A nanobody against a Chloroflexota L-threonylcarbamoyladenylate synthase

The starting design is a 112-residue nanobody that sits against a patch of helices and loops on L-threonylcarbamoyladenylate synthase from Chloroflexota. All structures and binding effects here are computed rather than measured, and may be mistaken.

Target sequence: MIKTRILSINDPQAIPASKRIIQQGGLIAFPTDTIYGVACDVFNPQAIEAIYAAKGRPVEKALPVLIGDYHQLAELILNPDRRLERITAAFWPGPLTLVLRKNHKIPHQLSADVTIGVRMPNLDFTLTLLRETGPLATTSANRFRGPNPVDANDVIAQLGGRIDLLIDGGVTPGQTASTVADLTGRDIRILRPGPISLADLQSVAIDE

Starting design: EVQLVESGGGLVQAGGSLRLSCVASGITIGNRIMAWYRQPPGNERDWVATILLGWTFYADSVKGRFTVSRDNAKNTLYLQMNSLEPEDTATYYCWDNASEIWGQGTLVTVSS

Predicted complex (target, then binder):
Amino acid sequence: MIKTRILSINDPQAIPASKRIIQQGGLIAFPTDTIYGVACDVFNPQAIEAIYAAKGRPVEKALPVLIGDYHQLAELILNPDRRLERITAAFWPGPLTLVLRKNHKIPHQLSADVTIGVRMPNLDFTLTLLRETGPLATTSANRFRGPNPVDANDVIAQLGGRIDLLIDGGVTPGQTASTVADLTGRDIRILRPGPISLADLQSVAIDE
Amino acid sequence: EVQLVESGGGLVQAGGSLRLSCVASGITIGNRIMAWYRQPPGNERDWVATILLGWTFYADSVKGRFTVSRDNAKNTLYLQMNSLEPEDTATYYCWDNASEIWGQGTLVTVSS
């Protein structure tokens, strides 16, 4: 058991402390544009295993990755096509998770498949955090099948003593799940419906 | 078999320019994520530039002076190096993200 440190989103140490903890293979929780997430270094297999242990999450369920800057895609994916550039220009930052071909450097513990889900969240603090920490393997900051964590109390109730740091950013906007779209094939496939439709995606992917 | 072959290195005076080429075989470079690295004498290999689709990214030390580009018809990645400084002296390597293959390197020496 560890002591979970809590810092306000407005604390000037919030981002430096998060960066140090991520570099050390620790776990942090923070607000996103939907709900609170719990995260670790995407390239650290032991940290990834610690997320699964903290949540009681099945190892078969892959972890999505959050990014703060397009540069970070270069370490995460392989063989992108021009649809990625067009789609992200229109919908990132935002409620869109893209399933892309996974870079081999990413530990098998994050995803056993050849694919990875990536999203750029639409919350300025969280984008700044991600630019400083690098890409983060991130999932909801709750126990597996627990209630959605929309504030710091929800996170502490479920993950207190299991994570190193919680950044308290107040109440998050809500539970609208991102659209999940697979770009690995010739046709775009919706794996999970959300605010962005297949038609929306198709309109910008072929707008040439 | 994937091969990357760098060329265009040489001796140049400070303030000068060089263009490095990396010709790929065994793959089509297309939209692949590719990068330039450099290894100064006696030092570790440092990242220089990355090309990802239409995006290009640069180390702070080379921003504004170096430009990465590619010519898909020639299956070639380029690094245009302007305003060269002695600190740019290094062996420059081309790297393909997907295959993780490195080229053999091309030496750039910048004299003061």

Numbering runs sequentially along each chain and follows no antibody scheme. CDR2 supplies much of the starting interface: binder L52 rests against target L73 and A74, L53 against P80, D81 and L84, W55 against Y70, L73 and E85, and F57 against Y70 and H71. From CDR1, I33 meets target A74, I77 and P80. In CDR3, N97 hydrogen-bonds to the backbone of target A74, and E100 lies against target H104. Each mutant is made from, and compared with, the reference, meaning the best design up to that point. All edits are to the binder.

1. L53R, in CDR2, is predicted to make the binder hold the target far less tightly. The leucine lies against target P80, D81 and L84, where a loop meets a helix, and with arginine the binder cannot be placed reliably. A long, charged side chain probably suits the nonpolar surfaces of P80 and L84 poorly. The starting design remains the reference.

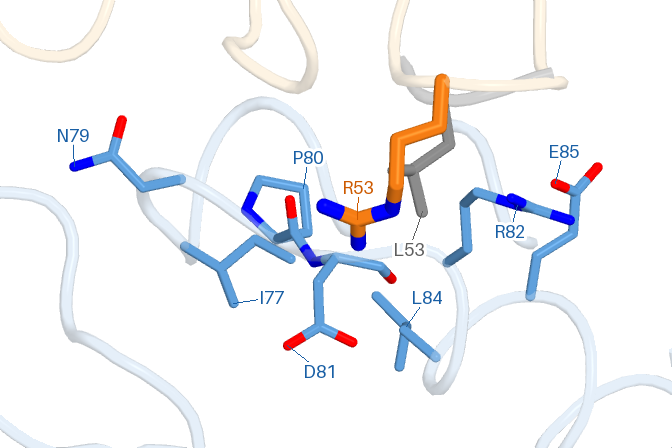
L53R laid onto the reference pose, with the old side chain in gray, the new one in orange and target residues including P80, D81 and L84 in blue. The close-ups each come from a single predicted structure, whose polar contacts are dashed; the text goes by what most predictions agree on, which may be fewer bonds.

2. For G54S, in CDR2, the prediction is essentially unchanged binding. Glycine only grazes target E85, whereas serine forms a hydrogen bond to it. That bond brings no clear benefit here, perhaps because it only repays the cost of taking both groups out of water. The edit is not carried forward.

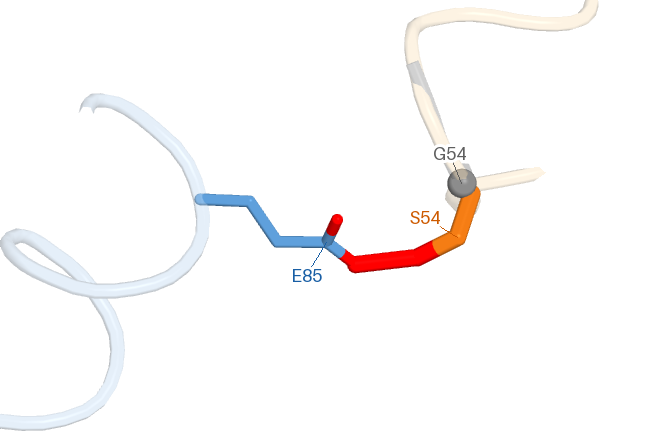
G54S beside target E85.

3. With L52I, in CDR2, modelled binding rises. Leucine touches target L73 and A74, while isoleucine keeps only A74. Elsewhere, binder T50 now rests against target H71 and hydrogen-bonds to it, and binder E100 leaves target H104. Isoleucine branches closer to the backbone, which may let CDR2 settle differently against the helix, so the benefit could come from the neighbouring contact. This mutant becomes the reference.

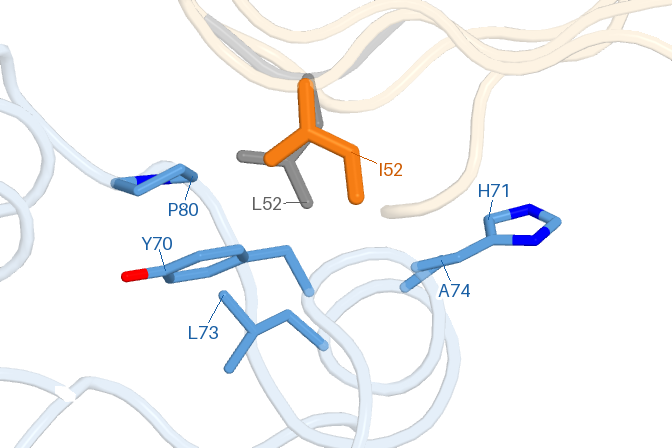
L52I with target H71, L73 and A74.

4. Predicted binding by the I52K mutant falls far behind that of the reference. Isoleucine covers the small, nonpolar target A74, and lysine leaves no dependable bound arrangement. The likely cost is burying a charged amine with no partner to receive it. I52 stays.

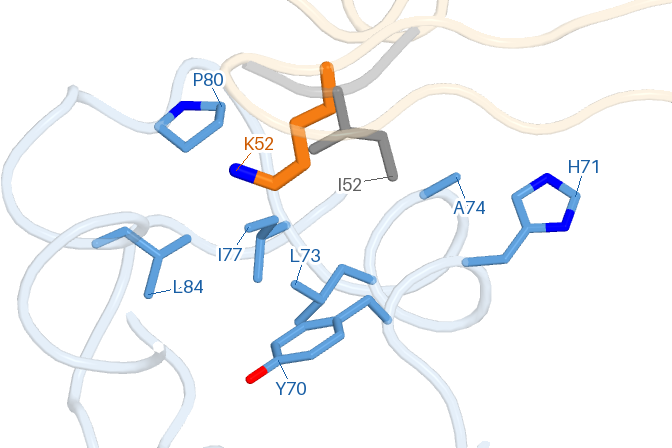
I52K laid onto the reference pose, near target L73, A74 and I77.

5. I33L, in CDR1, is expected to loosen the binder's hold greatly. Isoleucine fits against target A74, I77 and P80, but the leucine mutant has no convincing placement. The two side chains match in size and are similarly hydrophobic, so the position of the branch seems to matter. The reference keeps I33.

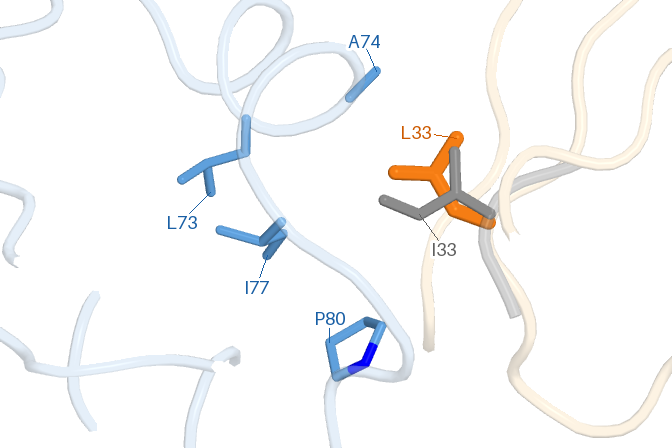
I33L with target L73, A74, I77 and P80.

6. For G54S, now made alongside I52, the prediction is enhanced binding. Serine again replaces a glancing contact with a hydrogen bond to target E85, a natural pairing of hydroxyl and carboxylate. The same bond appears in mutant 2, so the local contacts do not explain the different result. The backgrounds differ only by L52I, which may seat the loop so that the bond is worth more. S54 joins the reference.

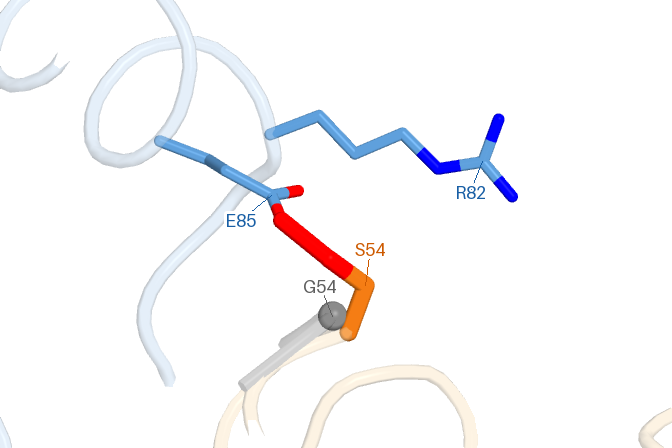
G54S with target R82 and E85.

7. With L53V, computed binding drops sharply. In the reference, leucine touches target P80, D81, L84 and E85, and valine exchanges L84 for R82. Binder N31 gains a contact with target D81, but framework W47 and CDR2 T50 both lose target H71, hydrogen bond included. The shorter side chain apparently cannot reach L84 and may tilt the binder away from H71. L53 is retained.

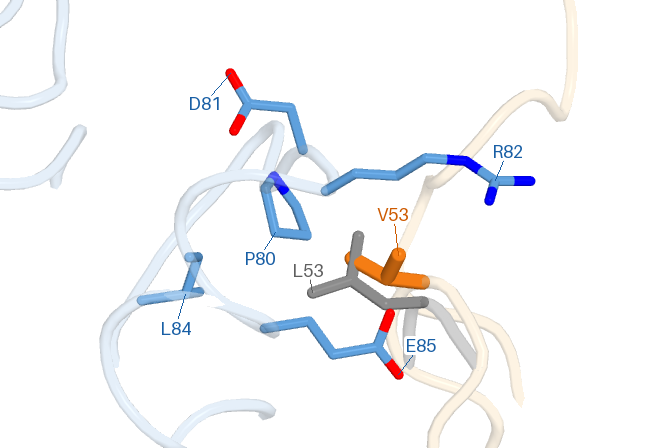
L53V with target P80, D81, R82, L84 and E85.

8. The I33R mutant trails the reference by a wide margin in predicted binding. The isoleucine's contacts with target A74, I77 and P80 give way to an uncertain placement of the whole binder. Charge and bulk are plausible liabilities on this nonpolar patch, although the loss with leucine suggests that a change of shape alone is enough. The reference is unchanged.

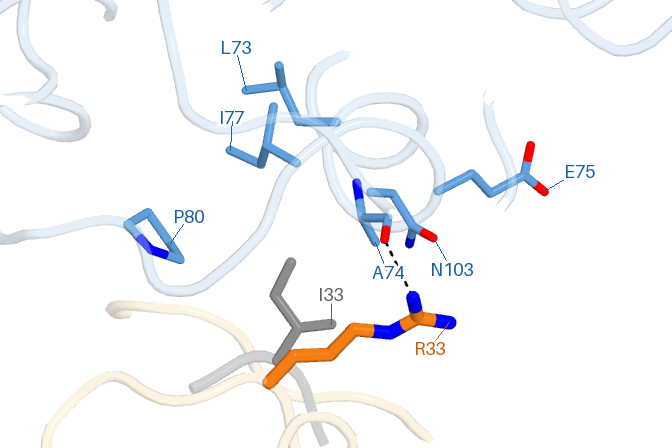
I33R with target A74, E75, I77 and P80.

9. N97Q, in CDR3, is predicted to make the binder stick more tightly. Asparagine hydrogen-bonds to the backbone of target A74, and glutamine, one methylene longer, reaches the backbone of I77 as well. Binder E100 also gains a salt bridge with target K105, while binder I33 loses touch with I77. The longer amide and the new charge pair probably outweigh that loss. Q97 is carried forward with I52 and S54.

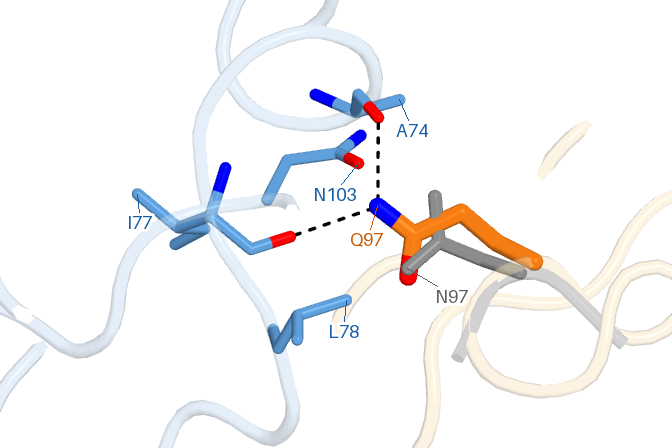
N97Q with target A74, I77, L78 and N103.

10. For L53H, the prediction is greatly reduced binding. Leucine lies along target P80, D81, L84 and E85, whereas histidine yields no trustworthy complex. A flat, polar ring is presumably a poor substitute for an aliphatic side chain in this space. The edit is dropped.

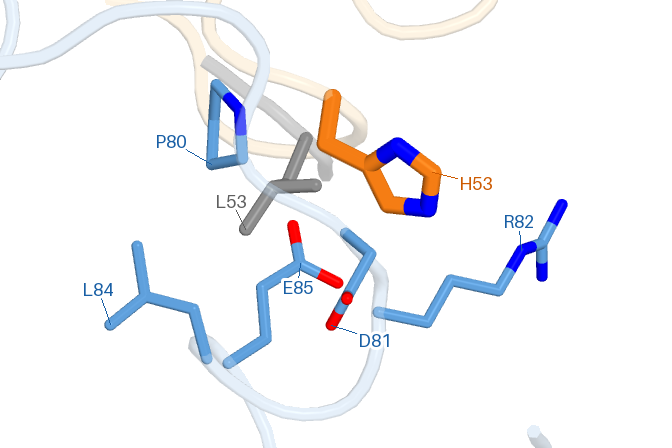
L53H with target P80, D81, L84 and E85.

11. With I52Y, modelled binding falls steeply. Isoleucine sits against target A74, and with tyrosine the binder finds no well-supported position. The ring is probably too large for the gap beside the helix. Together with the lysine result, this points to a need for a compact, nonpolar residue, and I52 stays.

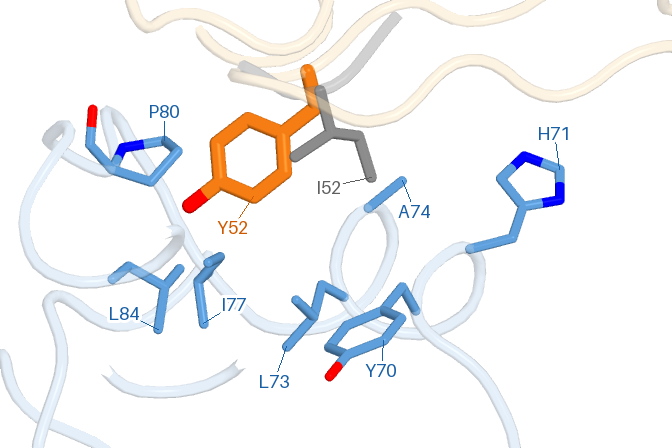
I52Y laid onto the reference pose, near target Y70, L73 and A74.

12. Predicted binding by the F57L mutant, edited in CDR2, lies far below that of the reference. Phenylalanine contacts the rings of target Y70 and H71, but leucine keeps only H71. Binder T50 also loses its packing and hydrogen bond with H71. The broad aromatic face seems to span the two target rings and to help hold T50 in place. F57 is kept.

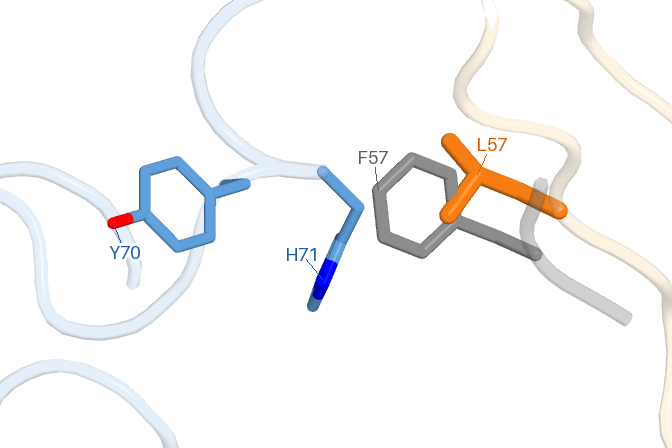
F57L with target Y70 and H71.

13. S54A is expected to make the binder stick less tightly. In the current reference, serine hydrogen-bonds to target E85 through both its side chain and its backbone, while alanine merely brushes that residue. Removing the hydroxyl eliminates the side-chain bond and probably loosens the geometry behind the backbone bond. The reference retains S54.

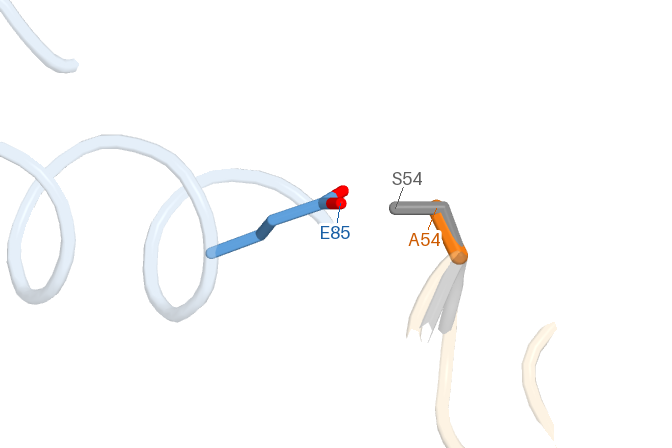
S54A beside target E85.

14. For Q97E, the prediction is a large loss of binding. Glutamine bonds to the backbone of target A74 and I77, and the glutamate mutant cannot be positioned with any certainty. Glutamate has nearly the same shape, but it is negatively charged and lacks the amide's donor hydrogens, so it is probably unable to pair with backbone carbonyls. Q97 stays.

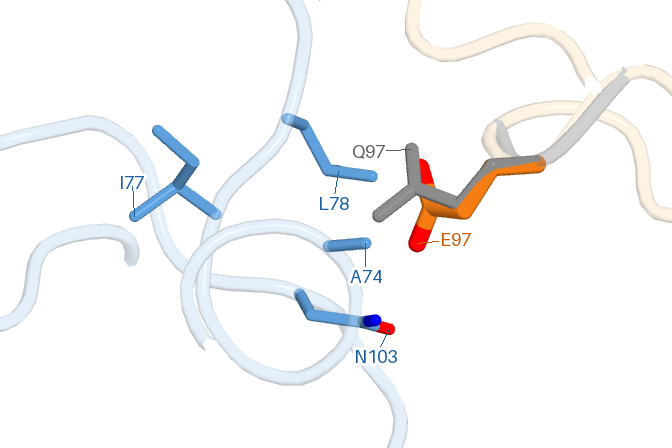
Q97E laid onto the reference pose, near target A74, I77, L78 and N103.

15. With L53P, computed binding drops heavily. Leucine's contacts with target P80, D81, L84 and E85 are not replaced by any credible bound structure. Proline has little reach and restricts the backbone, so it may both vacate the site and distort CDR2. The reference stands.

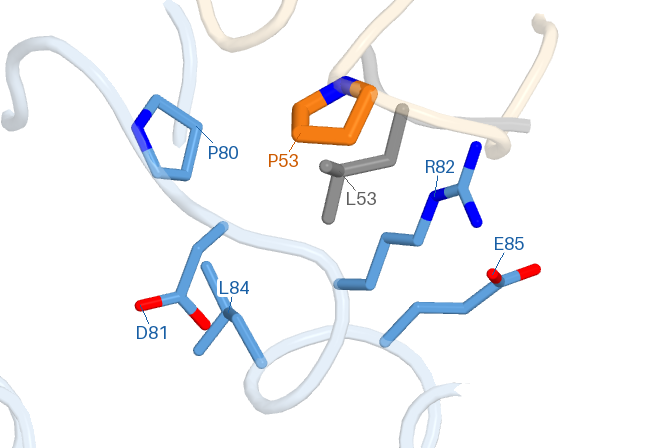
L53P with target P80, D81, L84 and E85.

The best design overall is mutant 9, which carries L52I, G54S and N97Q. It is predicted to bind far better than the starting design, and its interface is modelled with confidence.

Final design: EVQLVESGGGLVQAGGSLRLSCVASGITIGNRIMAWYRQPPGNERDWVATIILSWTFYADSVKGRFTVSRDNAKNTLYLQMNSLEPEDTATYYCWDQASEIWGQGTLVTVSS

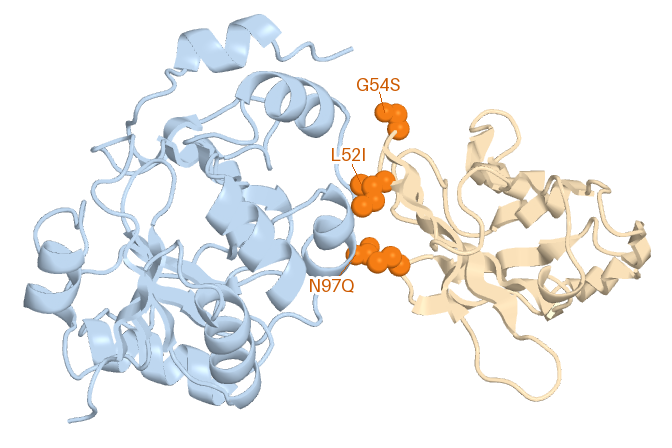
The whole final complex, with the target in pale blue, the binder in pale orange and the side chains changed by L52I, G54S and N97Q as orange spheres.

On this target, the predictions favor closely fitted aliphatic side chains supported by hydrogen bonds. They prefer isoleucine at binder position 33 against target A74 and P80, isoleucine at 52 against A74, and leucine at 53 against P80, D81, L84 and E85. Binder F57 supplies an aromatic face for target Y70 and H71. Among the polar positions, they favor serine at 54 for target E85, with a benefit seen only once I52 is present, and glutamine at 97 for the backbone of target A74 and I77.

Other binder residues share the final interface but are not tested by any edit. W55 lies across target Y70, L73, L84 and E85, W47 and T50 meet target H71, and E100 pairs with target K105.

The predictions argue against positive charge at binder positions 33, 52 and 53, negative charge at 97, a bulky ring at 52, histidine or proline at 53, and loss of the hydroxyl at 54. They also warn against treating hydrophobic residues as interchangeable, since I33L, L53V and F57L each carry a large predicted cost.